Side-chain swaps in a minibinder against a Neisseria biotin/lipoyl-containing protein

Target, the Neisseria protein or one domain of it: MSNIKPVIIPKWGLTMEEGTISEWLVDVGTPVSVGMEILNIETDKLTNAVEAADAGVLRRILHGGGETLPVKTLIGILADADTSEAEIDAFIASWVPPSADEVDE

Starting binder, 88 residues: SSIYEREARRLVEEARRAFESGADKEELMRLQRESEERRSPFSREIREAGGPGAERAGMELYNERRWASKQVIQLIHEARERAERAAQ

Backbone model:
């Protein structure tokens, strides 16, 4: 498997169960550095930017603005520019979310 | 001004007018989605062009989107608070 990394709905607090994507700040094809703000998530308590935890090219947007999704839902894919579509599709098909109890940064 | 700056300003102006007219957070988020759709060709053109000029344009597009997003997020926050006050 190439260096494929998930983008997920983060869990920012023990009681957070879902988040709504306000908007993506980058599009498919954009190189992303660690720490770049890549989308905004709205909850009943706050709206905040998600900073990329991994570097890569944004290869997929699986969910867009206006969608409300459980924490840890896969919403995008970062990968090397030359990672094949088939490898990315296989990663998505086999992906298992991390525990919803784990708080994210 | 650049087309990236003009789209960012358009979104912020539309969002401010909507907020002042009583728009809720869902309407403000809809305006963001519509602006995202209008920006999609810009990203495609930059990606297809490549090179140092495209890198500069890509950074400008990102910075303008980020600026506009911060403006609209503040309005969304205020719309949510306004609705909460009305609901007691």
């Amino acid at each position: 498997m190439s260096n494929i990394k998930p983008v997920i709905i983060p869990k920012w607090g023990l009681t957070m169960e879902e988040g709504t994507i306000s908007e993506w700040l980058v599009d498919v094809g954009t190189p992303v550095s660690v720490g770049m703000e890549i989308l905004n998530i709205e909850t009943d308590k706050l709206t905040n930017a998600v900073e990329a935890a991994d570097a890569g090219v944004l290869r997929r947007i699986l969910h867009g603005g206006g969608e409300t999704l459980p924490v840890k839902t896969l919403i995008g894919i970062l990968a090397d520019a030359d990672t094949s579509e088939a490898e990315i599709d296989a990663f998505i098909a086999s992906w298992v979310p991390p525990s919803a109890d784990e708080v994210d940064e | 001004s650049s087309i990236y700056e003009r789209e960012a300003r358009r979104l912020v102006e539309e969002a401010r007018r909507a907020f002042e007219s009583g728009a809720d957070k869902e309407e403000l988020m809809r305006l963001q989605r519509e602006s995202e759709e209008r920006r999609s060709p810009f990203s495609r053109e930059i990606r297809e062009a490549g090179g140092p000029g495209a890198e500069r344009a890509g950074m400008e597009l990102y910075n303008e989107r980020r600026w506009a997003s911060k403006q609209v997020i503040q309005l969304i926050h205020e719309a949510r608070e306004r609705a909460e006050r009305a609901a007691q």

The site was an acidic stretch of strands and loops, where target Glu23, Asp27, Glu37 and Glu42 lay among hydrophobic residues such as Leu25, Val26 and Met36. The binder met it with helices 2 and 3. All structures and binding effects reported here came from prediction, not from experiment. Below, residues belong to the binder unless assigned to the target.

1. With p.Arg47Tyr and p.Arg66Glu, predicted affinity fell relative to the start, and no reliable pose emerged. Arg47 had hydrogen-bonded to the backbone of target Val28, and Arg66 had formed a salt bridge with target Glu37. Placing an acid opposite that glutamate was plausibly unfavorable, although either swap could have been responsible.

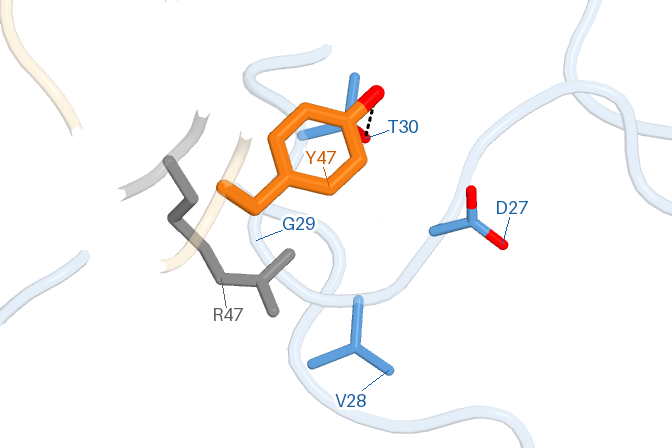
The p.Arg47Tyr swap beside target Asp27, Val28, Gly29 and Thr30, with the old side chain gray, the new one orange and target residues blue. Here and below, any dashes link polar atoms that lie close in one sampled model; a bond that most other predictions lack is treated as absent in the text.

2. The pair p.Arg33Asn and p.Glu36Ile scored level with the start and was not kept. Asn33 gave up the arginine's packing against target Gly65 and Gly66. Ile36 removed a negative charge near target Asp27 and rested against target Glu23, so a loss and a gain may have cancelled.

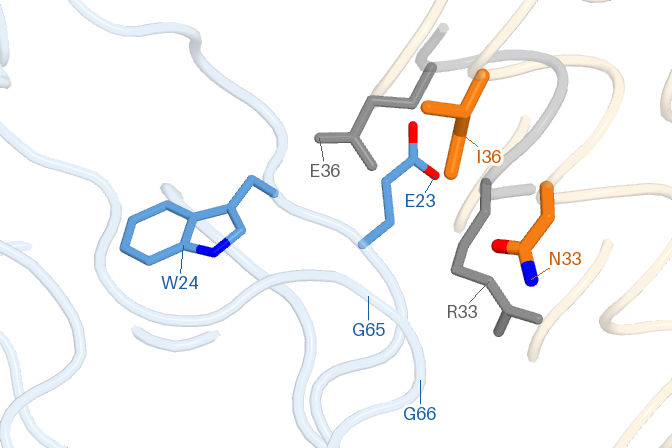
The p.Glu36Ile and p.Arg33Asn swaps with target Glu23, Trp24, Gly65 and Gly66.

3. Combining p.Ser43Leu and p.Tyr62Phe gave a far poorer predicted binder, with no dependable pose. Both swaps removed a hydroxyl: Ser43 had hydrogen-bonded to target Asp27, and Tyr62 to the backbone of target Glu37. Either bond may have helped to position the helices.

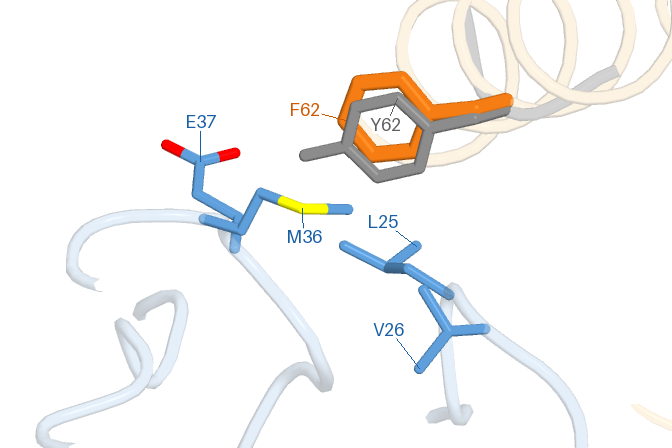
The p.Tyr62Phe swap, laid onto the earlier pose, with target Leu25, Val26, Met36 and Glu37.

4. The predicted effect of p.Ser40Arg was positive, and this design became the running best. Neither side chain held a steady target contact, and Arg39 lost its salt bridge to target Glu23, so the contacts did not explain the gain. Added positive charge near an acidic surface was one possible reason.

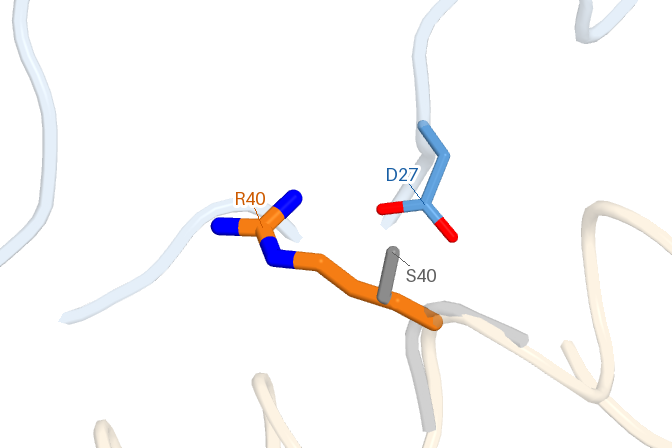
The p.Ser40Arg swap near target Asp27.

5. After p.Ser43Phe, p.Arg47Val and p.Tyr62Arg, predicted affinity fell sharply and the binder could not be placed with confidence. The original residues had hydrogen-bonded to target Asp27, Val28 and Glu37, respectively. The design also put a charge where an aromatic ring had covered target Leu25, Val26 and Met36, probably a poor match for that greasy patch.

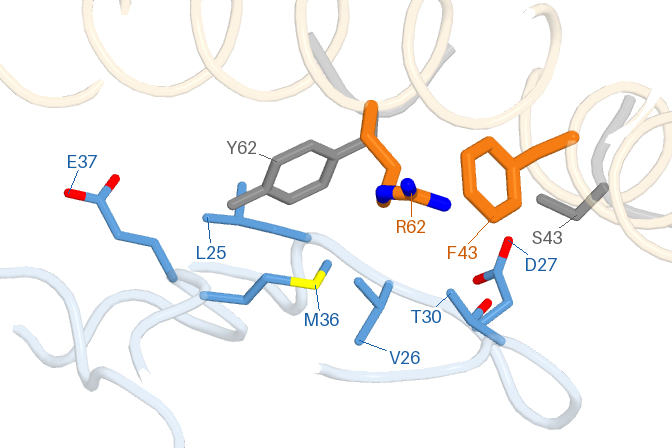
The p.Tyr62Arg and p.Ser43Phe swaps, laid onto the earlier pose, with target Leu25, Val26, Asp27, Thr30, Met36 and Glu37.

6. On its own, p.Gly58Gln left predicted affinity about unchanged and was set aside. The glycine had made no lasting contact, and the glutamine only grazed target Thr30 at the rim of the site.

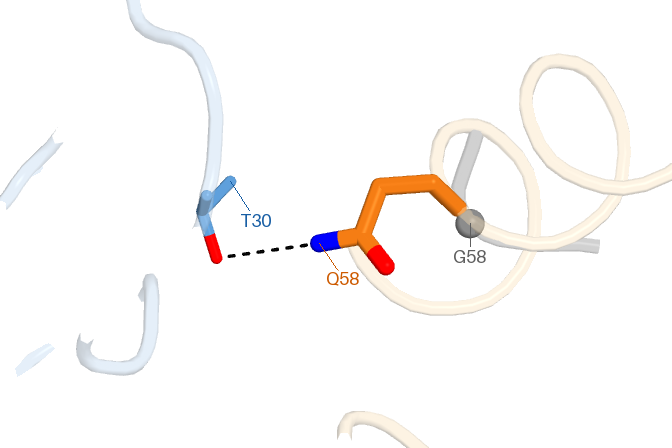
The p.Gly58Gln swap beside target Thr30.

7. With p.Arg39Tyr, p.Pro41Gly and p.Ile73Val, the modelled interaction got stronger, and all three were carried forward. Tyr39 brushed target Asp27, position 41 stayed out of contact, and the shorter Val73 kept its packing on target Thr47 but not Asn40. These contacts offered little explanation; removing a proline may have eased strain in helix 2.

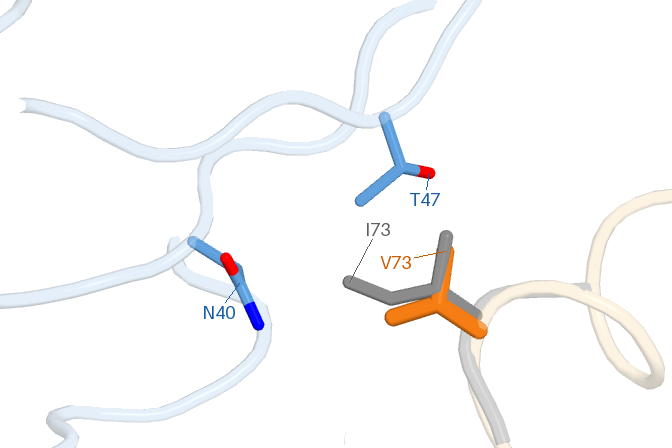
The p.Ile73Val swap with target Asn40 and Thr47.

8. The design carrying p.Gln32Lys, p.Tyr39Asn and p.Ser69His scored far below the running best and had no trustworthy pose. Gln32 had hydrogen-bonded to target Ser22 and Glu23, and Ser69 to target Glu23 and Asn40, whereas Tyr39 had been peripheral. Lysine cannot accept hydrogen bonds as glutamine does, and histidine is much bulkier than serine, so either might have disrupted this network.

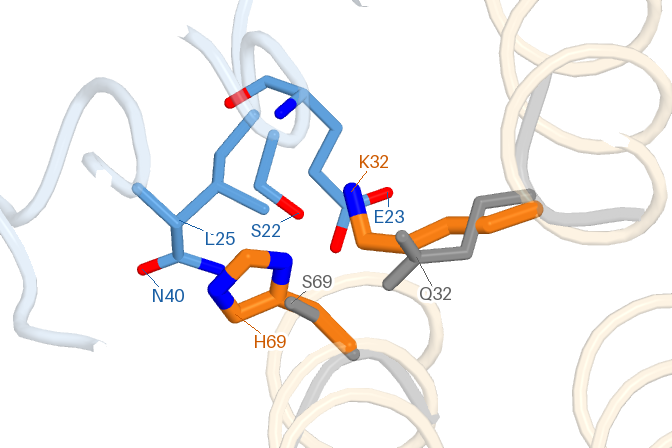
The p.Ser69His and p.Gln32Lys swaps, laid onto the earlier pose, with target Ser22, Glu23, Leu25 and Asn40.

9. Together, p.Ala54Ile and p.Gly58Gln raised predicted affinity, giving a new running best. Ile54 made no steady contact, and Gln58 lightly touched target Gly29 and Pro31. Farther off, Arg80 gained packing on target Leu46 and a hydrogen bond to target Thr47, while Ser43 lost its bond to target Asp27. Gln58 alone had been neutral, which hinted at a role for Ile54, but the background had since changed.

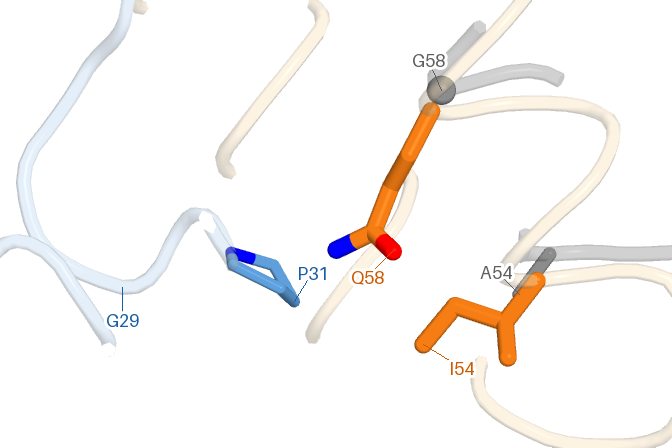
The p.Gly58Gln and p.Ala54Ile swaps with target Gly29 and Pro31.

10. The single swap p.Arg33Gly had a strongly negative predicted effect. Packing on target Gly65 and Gly66 disappeared, as did a hydrogen bond from Glu36 to the backbone of target Trp24. Asn33 had also lost that packing without a net penalty, albeit alongside another swap, so glycine may have done further harm by loosening the helix.

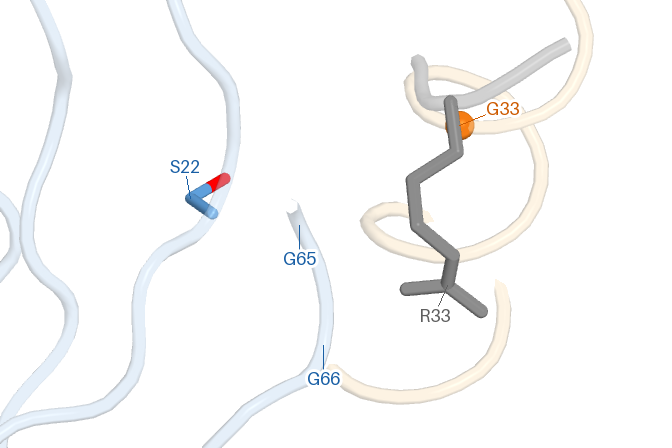
The p.Arg33Gly swap with target Ser22, Gly65 and Gly66.

11. With p.Gln58Asn, p.Arg65Met and p.Arg66His, the modelled interaction got much weaker and the pose became uncertain. Arg65 had bonded to the backbone of target Trp24 and Leu25 and paired with target Asp27, roles that methionine cannot fill. Arg66 had lain against target Glu37. Losing the arginines seemed a likelier cause than shortening the marginal Gln58.

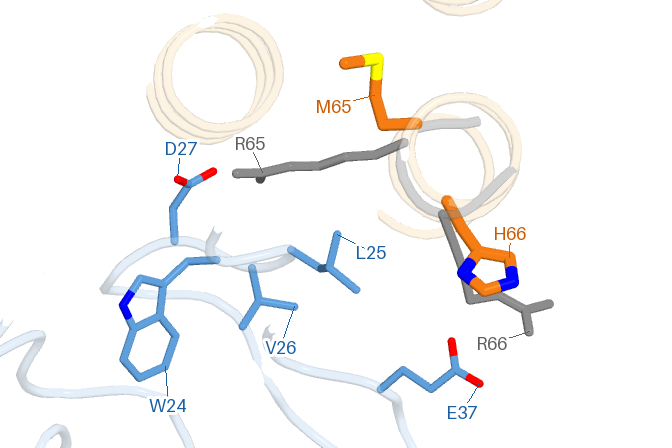
The p.Arg65Met and p.Arg66His swaps, laid onto the earlier pose, with target Trp24, Leu25, Val26, Asp27 and Glu37.

12. Tested alone, p.Tyr62Phe lowered predicted affinity steeply. The ring still packed on target Leu25, Val26 and Met36, but the hydrogen bond to the backbone of target Glu37 was gone. Since the side chains differ only by a hydroxyl, that bond appeared crucial, and its loss may have sufficed to explain design 3.

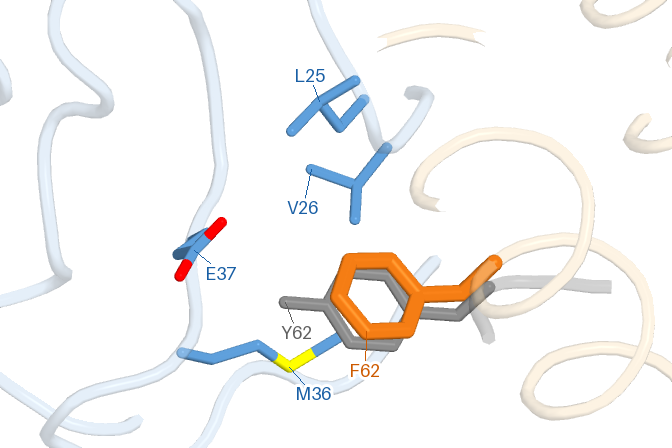
The p.Tyr62Phe swap with target Leu25, Val26, Met36 and Glu37.

13. The swaps p.Met29Leu and p.Glu36Ser produced a better predicted binder, which took over as the running best. Leu29 touched target Ser22 and Glu42 more lightly than methionine had. Glu36 had lain against target Glu23 and bonded to the target Trp24 backbone; Ser36 instead hydrogen-bonded to that glutamate, and Ser43 regained its bond to target Asp27. Trading an acid for a hydrogen-bond donor plausibly suited this surface, although the swaps were not separated.

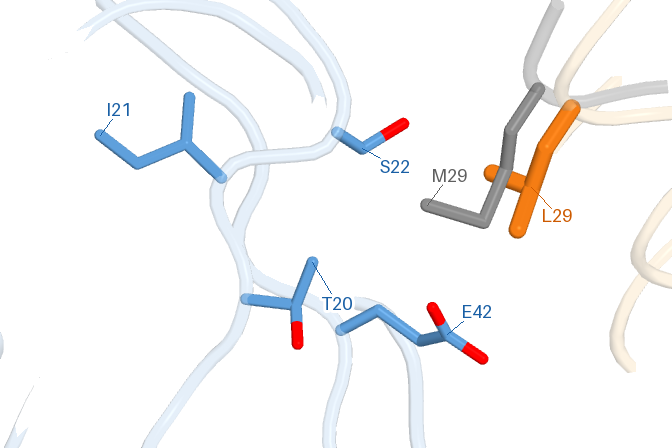
The p.Met29Leu swap with target Thr20, Ile21, Ser22 and Glu42.

14. Pairing p.Tyr62Phe with p.Lys70Leu had a large negative effect on predicted binding. Both links to target Glu37, the tyrosine's backbone bond and the lysine's salt bridge, were lost, and a new salt bridge from Arg40 to target Asp27 did not compensate. Because Phe62 alone had been so costly, the share due to Leu70 remained unknown.

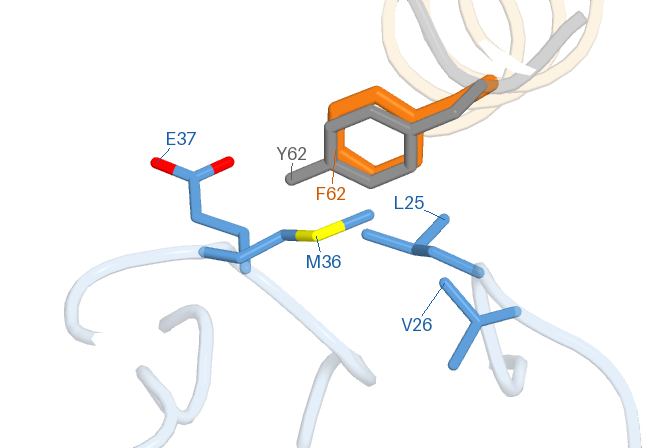
The p.Tyr62Phe swap among target Leu25, Val26, Met36 and Glu37.

15. The design with p.Leu29Met and p.Arg33Val scored well below the running best, a large drop. Met29 skimmed several target residues around Ser22, and Val33 still packed on target Gly65, but Arg66 and Arg80 each lost some packing. Methionine had been tolerated earlier, so suspicion fell on valine, which is uncharged and poorly suited to helices.

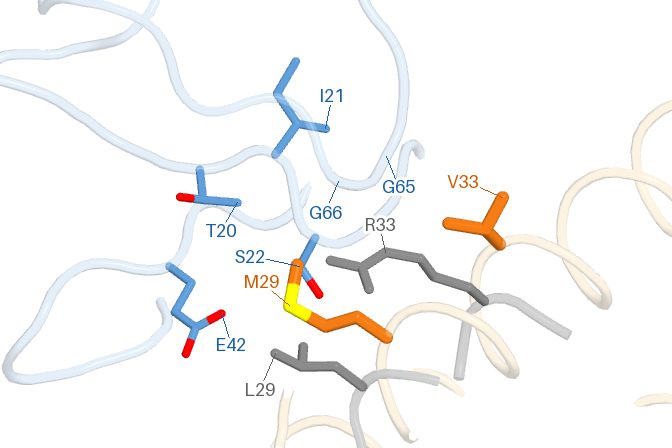
The p.Arg33Val and p.Leu29Met swaps with target Thr20, Ile21, Ser22, Glu42, Gly65 and Gly66.

16. Predicted affinity fell with p.Arg65Ala. Alanine scarcely reached target Leu25 and formed neither the bond to the target Trp24 backbone nor the salt bridge to target Asp27. Ser43 also let go of that aspartate. Arg40 paired with it instead, which may have cushioned the loss.

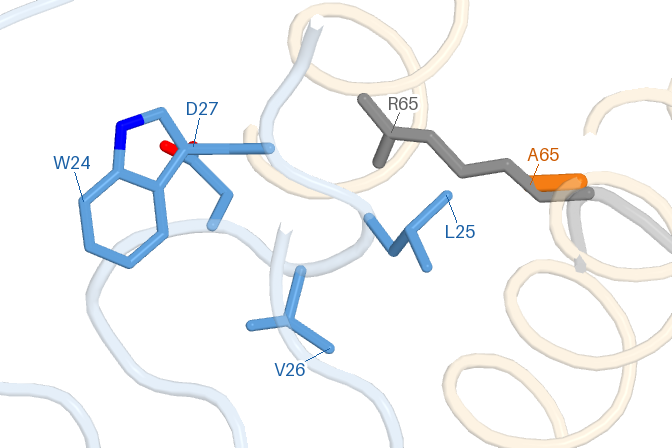
The p.Arg65Ala swap with target Trp24, Leu25, Val26 and Asp27.

17. The predicted effect of p.Glu26Ile was neutral, and the swap was not adopted. It removed a negative charge near target Glu42 without making a steady contact, while His77 gained packing on target Leu46 and Thr47. The apparent repulsion had probably cost little.

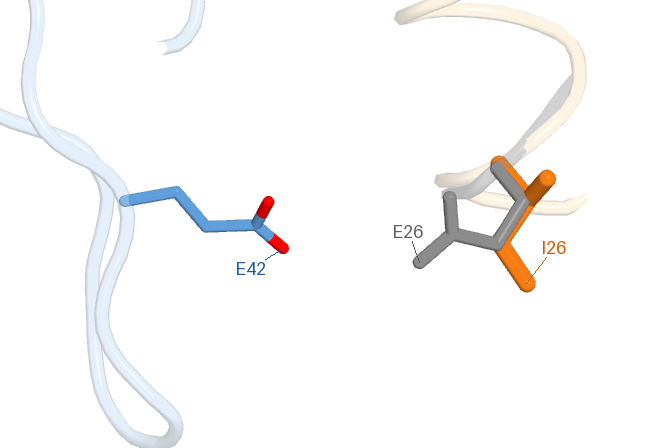
The p.Glu26Ile swap near target Glu42.

18. With p.Arg30Glu, p.Asn63Phe and p.Glu64His, the modelled interaction stayed about as strong, and the running best stood. None of these positions engaged the target steadily before or after, which probably explained their tolerance. New contacts from His77 to target Leu46 and Thr47 brought no net benefit.

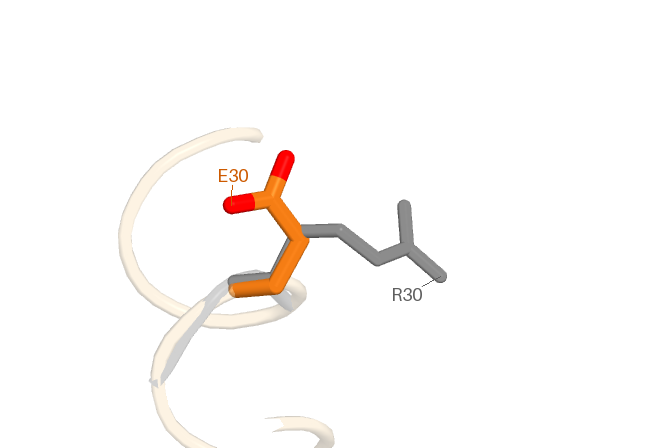
The p.Arg30Glu swap, with no target residue close enough to be drawn.

Design 13 was the best overall, a far better predicted binder than the start, with a confidently modelled interface. It carried p.Met29Leu, p.Glu36Ser, p.Arg39Tyr, p.Ser40Arg, p.Pro41Gly, p.Ala54Ile, p.Gly58Gln and p.Ile73Val.

Its sequence: SSIYEREARRLVEEARRAFESGADKEELLRLQRESSERYRGFSREIREAGGPGIERAQMELYNERRWASKQVVQLIHEARERAERAAQ

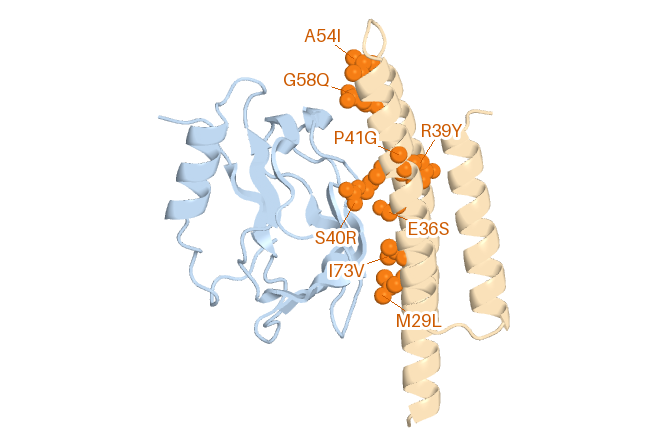
The whole final complex, with the target pale blue, the binder pale orange and side chains that differ from the start as orange spheres.

Against this target, the predictions most clearly favored tyrosine at binder position 62, with its ring on target Leu25, Val26 and Met36 and its hydroxyl on the target Glu37 backbone. They also favored arginine at 65, reaching target Trp24 and Asp27, and arginine over glycine at 33. Evidence from combined swaps supported neutral polar side chains at 32, 36 and 69 around target Glu23, serine at 43 beside target Asp27, and arginines at 47 and 66. Lys25, Lys70 and Arg80 supplied further salt bridges but were never tested singly, and several gains, including Arg40, arose outside steady contact. The changes to avoid were removing the Tyr62 hydroxyl, truncating Arg65, placing glycine or probably valine at 33 and, less certainly, putting bulk at 43 or 69 or an acid opposite target Glu37.